Engineer: One aspartate stands out at this site, a negative charge directly after two phenylalanines and a leucine. The target is a bacterial antibiotic biosynthesis monooxygenase, and the binder is an antibody Fv.

Target sequence: MVIQYVRYKIEKEDAEKFIAAHRKASEELDNSEVCLGHELTQCEEDPERFILRIEWSSVEDHMNGFRKSVQFRKVFEQIGFFLDAVEEMNHYHLTDIASRRAKGNDIPLSGV

Starting Fv: VH: QVQLQHSGGGLEQPGGSLRISCAASGFKSSNGVFSWVRQAPGKGLQWVSTISSIVRITHYADSVRGRFTVSRDTSKNMVYLQMNSLRVEDTALYYCVKKEGKREFWGQGTLVTVSS VL: DIQMTQSPATLSVSPGETVTLSCRASQSVENNVAWYRHKAGQAPMILVSGLLERASGAPARFSGSGYGTEFTLTITSLQSEDFAVYYCLQVFGGTNTFGQGTKVEVK

This is the structural model for those sequences.
């Protein structure tokens, strides 16, 4: 498992279009077996900045599998306009330095 | 000031090879999305290829796929188009284009002539 | 590749008129169309960026509209520099396609 961070700079007037396009693209990420998770975050200090965090099964599965799939073509149809807004995109492996404090009170959405 | 300076055009025979170049200046970083667009004599505009080094994407028009290769040298702020297996229909004025949000920057173009 | 077909091929108009240029895609490209003005001897100028928004620095008299397969460029109060060739470009997915162009000439 590797983590991909994609850093965007999106002009204010384009933010709603970017989020909407990404929401459509996320459906195709959900259809891929090699995408283990994803999240889009917006910077609190600078709302023009976004980070897309994607967990892939491997760099090979991302670059030689997903990037050659129908799902990727459909993702690119939705977000390709914003390709020039990418400031950084790399893959990272986890080190042994990680910690997570358990949250109490989380309720699965299926029980709502 | 952003500028795109062309070089490397000229005359070549069918089946030959040629590399054309575009020097980008006035950009803060080596990153970006660049395209090649061409115009054959008496014809309209034709998109040829696009490159993003950051996203690791290259795309090609069907008419040039497998024959042309777009690349970047980010340390020199250069964009290249390597044209192999040239055909007469590749004769055109070739523009280098940089996308920057809702703004685009175009070079003046370089002429490539393919004739026997 | 997706084909883009422009109409009319040539349009003869007077300065100050409002004109509408058409572009049709061979398949849906949603709103992923850009428009360009190309004057002879100059590099093309983007007027409407992808997603049909007016390009930065483009005059306010230009607007693009459409969805799916049919698109228009509207030029209100045509100026002398607007007598040129106009191109639509589909920017849907990874490969792009220009239309064949519409020449706008003085009546």
């Amino acid at each position: 498992m590797v983590i991909q961070y994609v850093r965007y700079k999106i002009e204010k007037e384009d933010a709603e279009k970017f989020i909407a396009a990404h929401r459509k693209a996320s459906e195709e990420l959900d259809n891929s077996e090699v995408c283990l998770g994803h999240e889009l975050t917006q910077c609190e200090e600078d709302p023009e900045r976004f980070i897309l965090r994607i967990e892939w099964s491997s760099v090979e599965d991302h670059m030689n599998g997903f990037r050659k799939s129908v799902q990727f073509r459909k993702v690119f149809e939705q977000i390709g306009f914003f390709l020039d807004a990418v400031e950084e995109m790399n893959h990272y492996h986890l080190t042994d330095i990680a910690s997570r404090r358990a949250k109490g009170n989380d309720i699965p959405l299926s029980g709502v | 000031q952003v500028q795109l300076q062309h070089s490397g055009g000229g005359l070549e025979q069918p089946g030959g090879s040629l590399r054309i170049s575009c020097a980008a200046s006035g950009f803060k970083s080596s990153n970006g999305v660049f395209s090649w667009v061409r115009q054959a004599p008496g014809k309209g505009l034709q998109w040829v290829s696009t490159i993003s080094s950051i996203v690791r994407i290259t795309h090609y028009a069907d008419s040039v796929r497998g024959r042309f290769t777009v690349s970047r040298d980010t340390s020199k702020n250069m964009v290249y188009l390597q044209m192999n297996s040239l055909r007469v229909e590749d004769t055109a004025l070739y523009y280098c284009v940089k996308k920057e949000g809702k703004r685009e920057f175009w070079g003046q173009g370089t002429l490539v002539t393919v004739s026997s | 590749d997706i084909q883009m077909t422009q109409s009319p091929a040539t349009l003869s108009v007077s300065p100050g008129e409002t004109v509408t240029l058409s572009c049709r895609a061979s398949q849906s490209v949603e709103n992923n169309v850009a428009w360009y003005r190309h004057k002879a001897g100059q590099a093309p100028m983007i007027l409407v960026s992808g997603l049909l928004e007016r390009a930065s620095g483009a005059p306010a008299r230009f607007s693009g509209s459409g969805y799916g397969t049919e698109f228009t460029l509207t030029i209100t109060s045509l100026q002398s520099e607007d007598f040129a060739v106009y191109y639509c470009l589909q920017v849907f997915g990874g490969t792009n396609t220009f239309g064949q162009g519409t020449k706008v000439e003085v009546k």

Analyst: That is Asp84, which forms a salt bridge with H:Lys99. H: and L: mark the heavy and light chains, each numbered sequentially, and unprefixed residues are the target's. All structures and outcomes here are computed predictions, and real binding may differ. Each variant is compared with the template, the best design so far.

Engineer: True or false: the variant with H:Val33 to Thr and H:Arg56 to Ser binds less tightly than the template.

Analyst: True, it is predicted to bind far less tightly, with no reliable pose. In the template, H:Val33 in CDR-H1 rests against Leu83 and Asp84, while H:Arg56 in CDR-H2 lies along Met63 and hydrogen-bonds to Arg67 and Asn90. Threonine is more polar than valine and serine lacks arginine's reach, so either could be responsible.

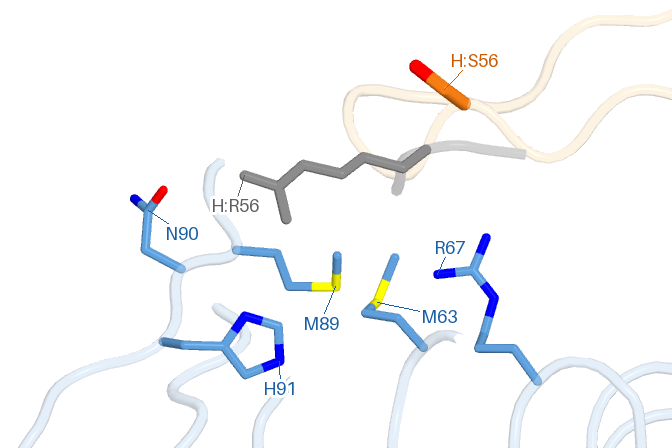
H:Arg56 to Ser near Met63, Arg67 and Asn90, with the old side chain gray, the new one orange and target residues blue. Dashes in these pictures mark polar contacts in a single prediction; some don't hold up in repeat predictions, and the text doesn't count them.

Engineer: Would H:Asn31 to Ile with H:Ser52 to Lys bind weaker or stronger?

Analyst: Much weaker, by prediction, and the pose becomes uncertain. H:Asn31 in CDR-H1 only grazes Glu87, but H:Ser52 in CDR-H2 sits against Leu83. Lysine may be unwelcome there because it brings charge to a greasy surface.

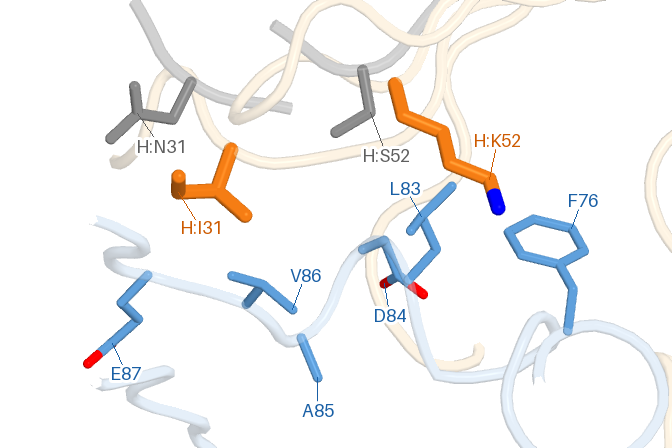
H:Asn31 to Ile and H:Ser52 to Lys on the template's pose, near Leu83 and Glu87.

Engineer: Do L:Ser49 to Tyr and L:Phe92 to His weaken or strengthen the association?

Analyst: They are predicted to weaken it greatly, leaving no dependable placement. The framework residue L:Ser49 brushes Phe81, and L:Phe92 in CDR-L3 leans on Glu77. Tyrosine may crowd the first position, while histidine offers a smaller, more polar ring at the second.

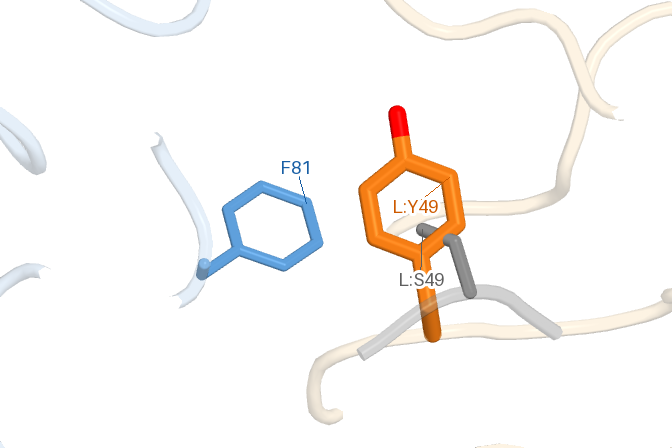
L:Ser49 to Tyr on the template's pose, beside Phe81.

Engineer: Would H:Lys102 to Ser with L:Phe92 to Val count as affinity maturation?

Analyst: No, predicted affinity erodes sharply, and the complex is unresolved. H:Lys102 in CDR-H3 forms salt bridges with Glu13 and Asp14, which serine cannot do. Valine also removes the ring against Glu77, so the blame cannot be divided.

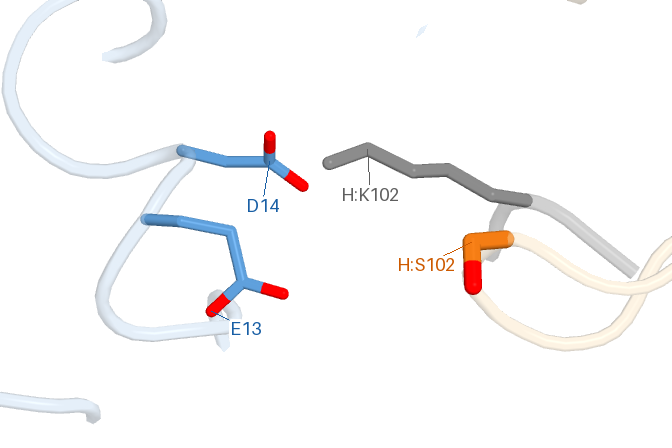
H:Lys102 to Ser beside Glu13 and Asp14.

Engineer: H:Val33 to Asp with L:Asn32 to Ile: keep or toss?

Analyst: Toss; modelled binding is far worse, with no trustworthy pose. Aspartate puts a negative charge where valine meets Leu83 and Asp84, plausibly repelling the latter. L:Asn32 in CDR-L1 has only a faint contact with Glu77, which isoleucine could not hydrogen-bond to.

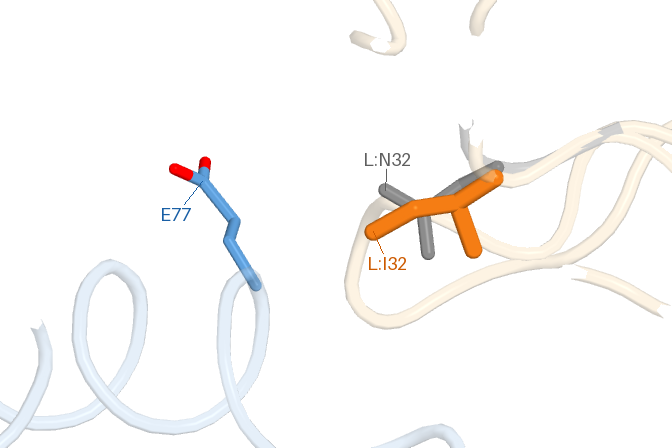
L:Asn32 to Ile on the template's pose, beside Glu77.

Engineer: True or false: H:Asn31 to Leu with H:Ile54 to Leu strengthens binding.

Analyst: False; predicted binding gets much weaker, and the docking is unclear. H:Ile54 in CDR-H2 lies across Val86, Glu87 and Glu88. Leucine branches farther from the backbone and may fit there poorly, though H:31 also loses its polar amide near Glu87.

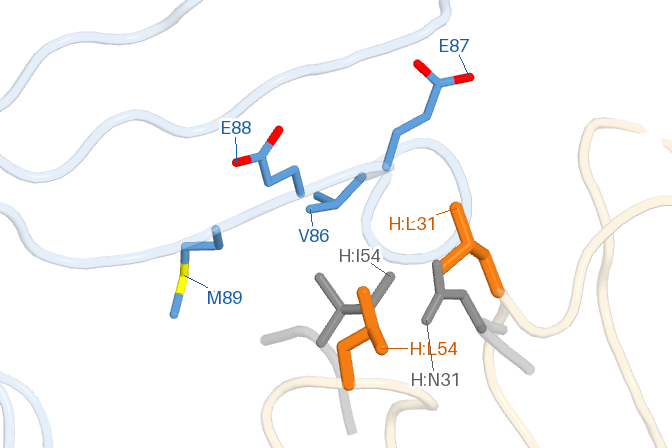
H:Ile54 to Leu and H:Asn31 to Leu on the template's pose, near Val86, Glu87 and Glu88.

Engineer: True or false: H:Glu100 to Gly with L:Gly50 to Tyr binds less tightly.

Analyst: True, far less tightly in the prediction, with no firm pose. H:Glu100 in CDR-H3 scarcely reaches Asp84, and L:Gly50 in CDR-L2 just skims Phe81. Such light contacts explain little; glycine might loosen the heavy-chain loop, or tyrosine might lack room.

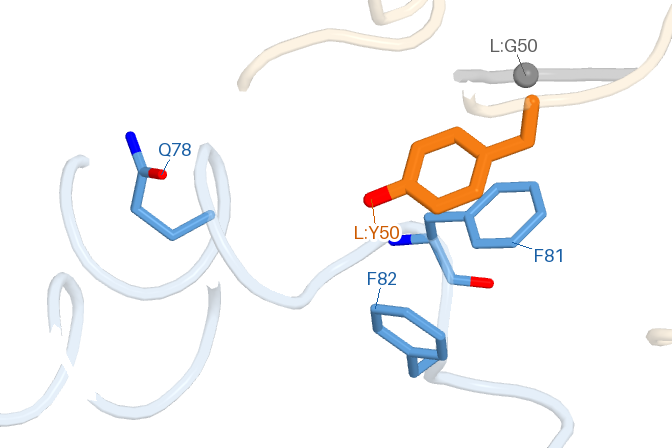
L:Gly50 to Tyr on the template's pose, near Gln78, Phe81 and Phe82.

Engineer: Would H:Lys99 to Leu with L:Phe92 to Leu bind weaker or stronger?

Analyst: Much weaker, most likely, as no convincing complex is predicted. Besides pairing with Asp84, H:Lys99 in CDR-H3 lies against Phe81 and hydrogen-bonds to its backbone. Leucine can make neither polar interaction, and at L:92 it replaces the flat ring against Glu77.

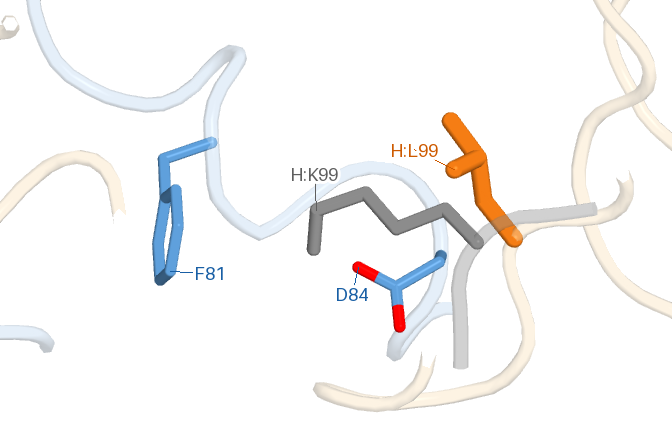
H:Lys99 to Leu on the template's pose, beside Phe81 and Asp84.

Engineer: Do H:Val33 to Asn and H:Lys99 to Arg weaken or strengthen the association?

Analyst: They weaken it severely in the model, and the pose is lost. Arginine keeps the charge facing Asp84, but its broader tip may not fit. Asparagine is another polar replacement for the valine against Leu83, so that position may prefer a nonpolar side chain.

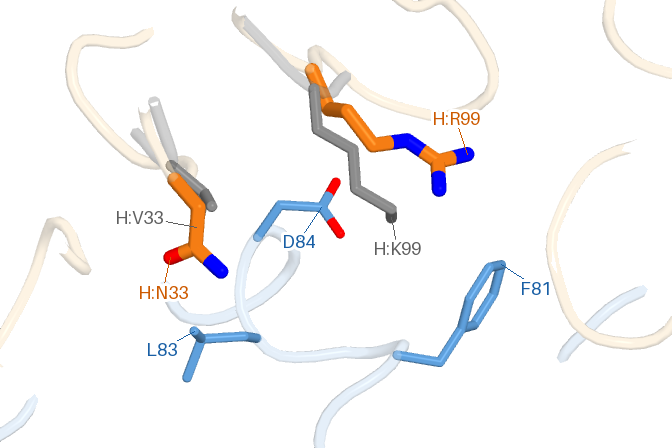
H:Lys99 to Arg and H:Val33 to Asn on the template's pose, near Phe81, Leu83 and Asp84.

Engineer: Would H:Val55 to Trp with H:Ile57 to Met mature affinity?

Analyst: No, computed affinity falls steeply, with no settled pose. In CDR-H2, H:Val55 nestles against Leu83 and Val86 and makes a backbone hydrogen bond to Arg67, while H:Ile57 touches Phe76. Both replacements are hydrophobic, so shape is the likelier problem, perhaps tryptophan's bulk.

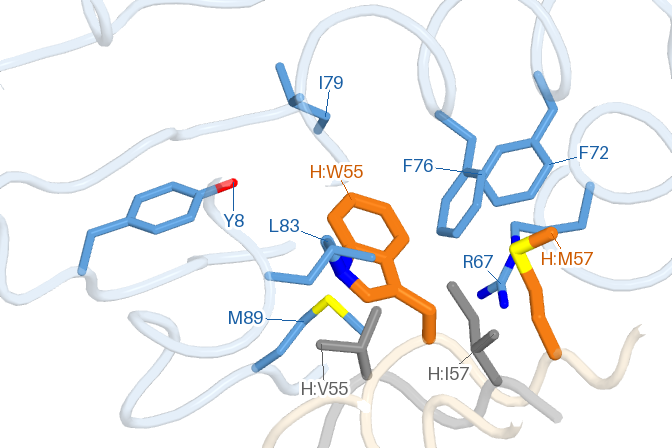
H:Val55 to Trp and H:Ile57 to Met near Arg67, Phe76 and Leu83.

Engineer: H:Asn31 to Tyr with L:Ser49 to Phe: keep or toss?

Analyst: Toss; expected binding worsens greatly, and the Fv cannot be placed reliably. The original residues only graze Glu87 and Phe81, respectively. The rings may be too large, since a light contact need not mean spare room.

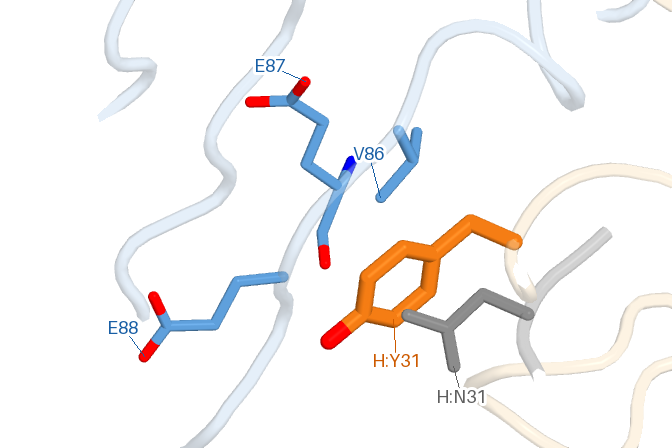
H:Asn31 to Tyr on the template's pose, near Val86, Glu87 and Glu88.

Engineer: True or false: L:Gly50 to Asp with L:Glu53 to Lys strengthens binding.

Analyst: False; it is predicted to be far weaker, without a credible pose. L:Glu53 in CDR-L2 sits near the like-charged Asp14 but forms a salt bridge with Lys17. Lysine might suit Asp14 yet would repel Lys17, and the new aspartate puts charge beside Phe81.

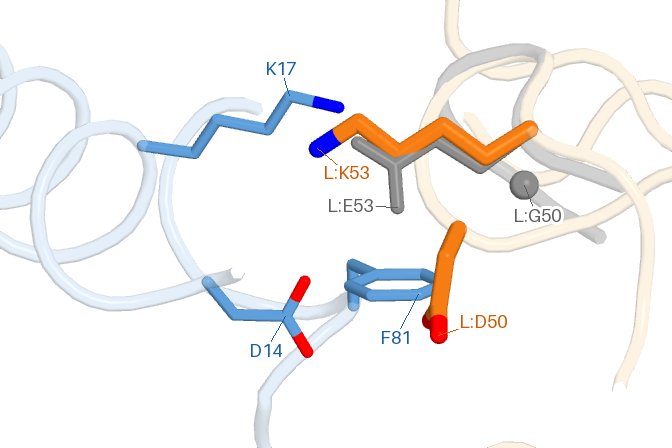
L:Glu53 to Lys and L:Gly50 to Asp on the template's pose, near Asp14, Lys17 and Phe81.

Engineer: True or false: H:Gly101 to Arg with L:Gly94 to Glu binds less tightly.

Analyst: False; it is predicted to bind far more tightly and becomes the template. H:Gly101 in CDR-H3 offers only a backbone hydrogen bond to Asp84. Arginine keeps that, adds salt bridges to Glu11, Asp14 and Asp84, and rests against Ala85. It also hydrogen-bonds to the Phe81 backbone, while H:Lys99 loses that bond and its close fit against Phe81 and Asp84.

In CDR-L3, L:94 goes from brushing Phe76 to lying against both Phe76 and Arg73. A long cation among acidic residues is an attractive explanation, but the glutamate may contribute too.

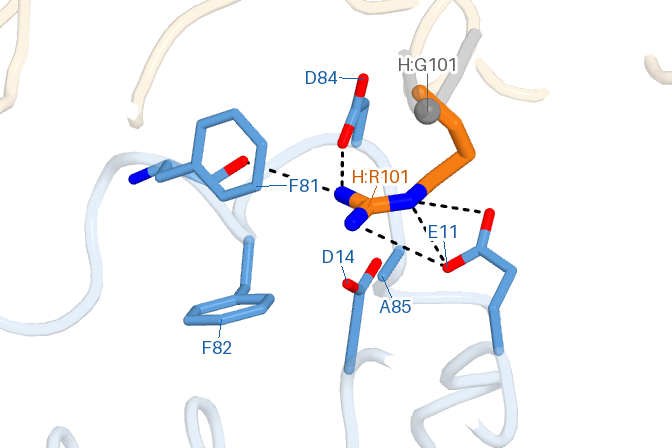
H:Gly101 to Arg among Glu11, Asp14, Phe81, Asp84 and Ala85.

Engineer: Would H:Lys99 to Tyr with L:Leu51 to Phe bind weaker or stronger?

Analyst: Much weaker, the prediction suggests, with the pose in doubt. H:Lys99 now hardly touches Asp84, while L:Leu51 in CDR-L2 sits against Phe81. Either ring could crowd this region, and tyrosine also removes a positive charge near the aspartate.

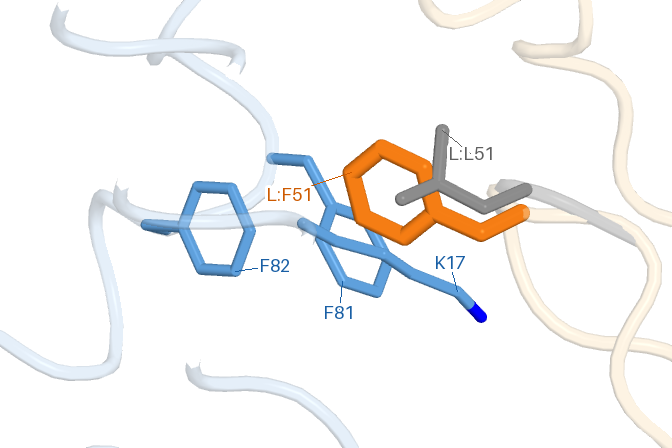
L:Leu51 to Phe on the template's pose, near Lys17, Phe81 and Phe82.

Engineer: Do H:Ser52 to Tyr and H:Ile54 to Val weaken or strengthen the association?

Analyst: They strengthen it in the model, and this variant becomes the template. Tyrosine keeps serine's contact with Leu83 and also reaches Phe76, so a ring may suit this hydrophobic patch where lysine's charge does not. Valine retains isoleucine's branching near the backbone and stays on Val86 and Glu88, giving up Glu87.

Elsewhere, H:Asn31 gains contact with Asp84, H:Val55 with Met89, and H:Ile57 with Arg67. H:Val33 leaves Leu83, H:Arg101 draws back from Glu11, and H:Lys102 loses its bridge to Glu13. The gain belongs to the pair of mutations.

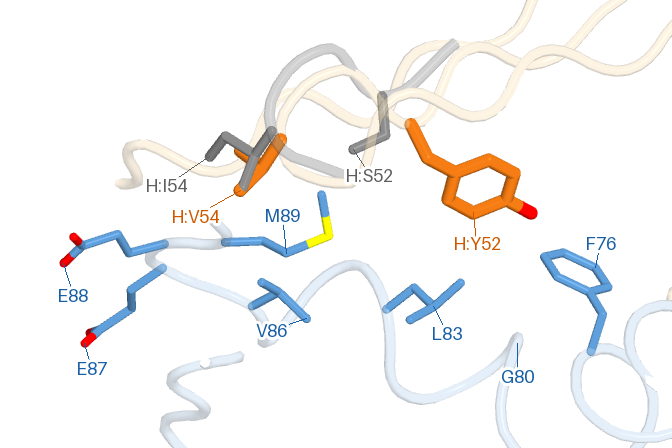
H:Ile54 to Val and H:Ser52 to Tyr near Phe76, Leu83, Val86 and Glu88.

Engineer: Would H:Lys99 to Glu with L:Gly50 to Met be affinity-maturing?

Analyst: No, predicted affinity erodes. Methionine turns a glancing contact with Phe81 into a fuller one, but glutamate places a negative charge close to Asp84, where lysine has a light contact. Repulsion plausibly outweighs any benefit from the added packing.

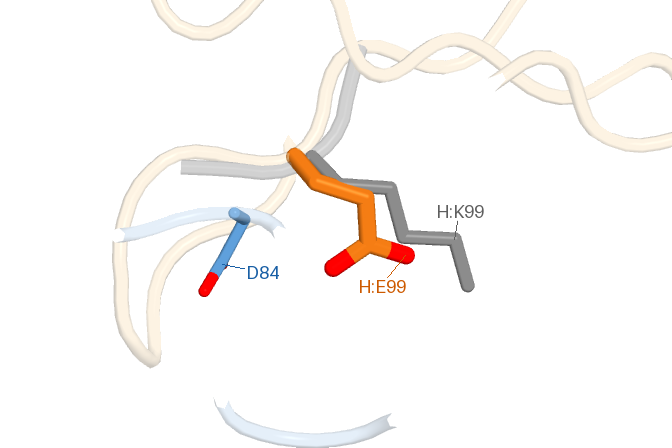
H:Lys99 to Glu beside Asp84.

Engineer: H:Lys102 to His with L:Gly93 to Ser: keep or toss?

Analyst: Either; predicted binding is about the same, so the template stays. Histidine replaces the salt bridge to Asp14 with a hydrogen bond. In CDR-L3, glycine skims Phe76 and Glu77, and serine skims only Phe76. H:Asn31 shifts from Asp84 to the Glu87 backbone, H:Arg101 settles against Phe81, and H:Ile57 leaves Phe76. These exchanges seem to balance.

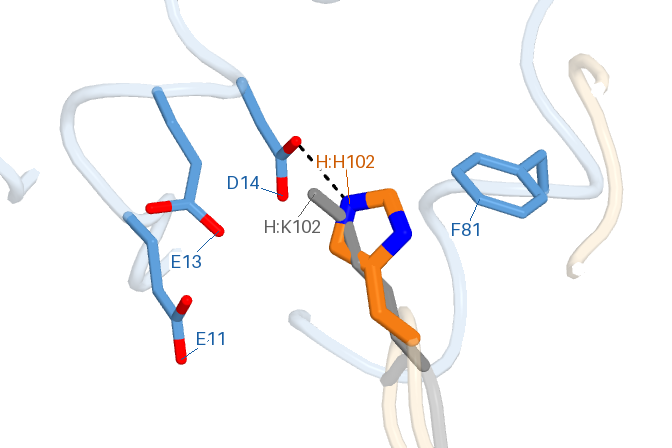
H:Lys102 to His near Glu13 and Asp14.

Engineer: Which design is best overall?

Analyst: The one carrying H:Ser52 to Tyr, H:Ile54 to Val, H:Gly101 to Arg and L:Gly94 to Glu. It is predicted to bind far better than the start, with a confidently modelled interface.

Final Fv: VH: QVQLQHSGGGLEQPGGSLRISCAASGFKSSNGVFSWVRQAPGKGLQWVSTIYSVVRITHYADSVRGRFTVSRDTSKNMVYLQMNSLRVEDTALYYCVKKERKREFWGQGTLVTVSS VL: DIQMTQSPATLSVSPGETVTLSCRASQSVENNVAWYRHKAGQAPMILVSGLLERASGAPARFSGSGYGTEFTLTITSLQSEDFAVYYCLQVFGETNTFGQGTKVEVK

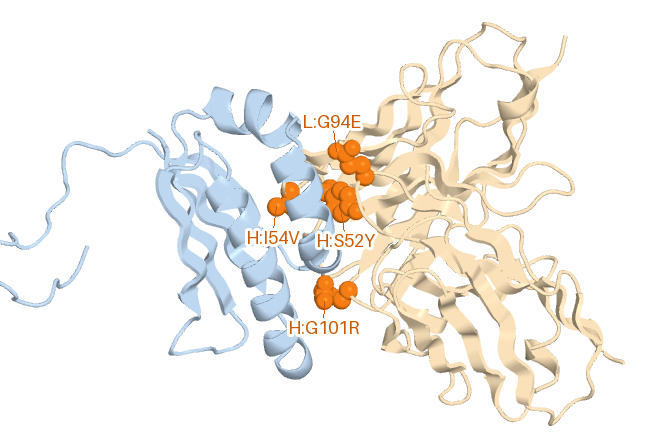
The whole final complex, with the target pale blue, the binder pale orange and side chains that differ from the start as orange spheres.

Engineer: What does this target want from a binder?

Analyst: The predictions favor positive charge from CDR-H3 facing Asp14 and Asp84, with arginine at H:101 bridging both and lysine retained at H:99. H:102 can apparently reach Asp14 with lysine or histidine. They also favor hydrophobic cover from CDR-H2 over Phe76, Leu83 and Val86: tyrosine at H:52 and compact, branched residues at H:54, H:55 and H:57, with H:Arg56 hydrogen-bonding to Arg67 and Met89. On the light chain, the favored design has L:Leu51 against Phe81, L:Phe92 against Glu77, and glutamates at L:53 and L:94 facing Lys17 and Arg73.

The predictions argue against acids near Asp84, polar residues at H:33, hydrophobic replacements for H:Asn31, loss of the phenyl ring at L:92, and added bulk at H:55 or at L:49 to L:51 beside Phi81's ring, meaning that of Phe81. Because every variant carries paired mutations, each single-position preference remains an inference.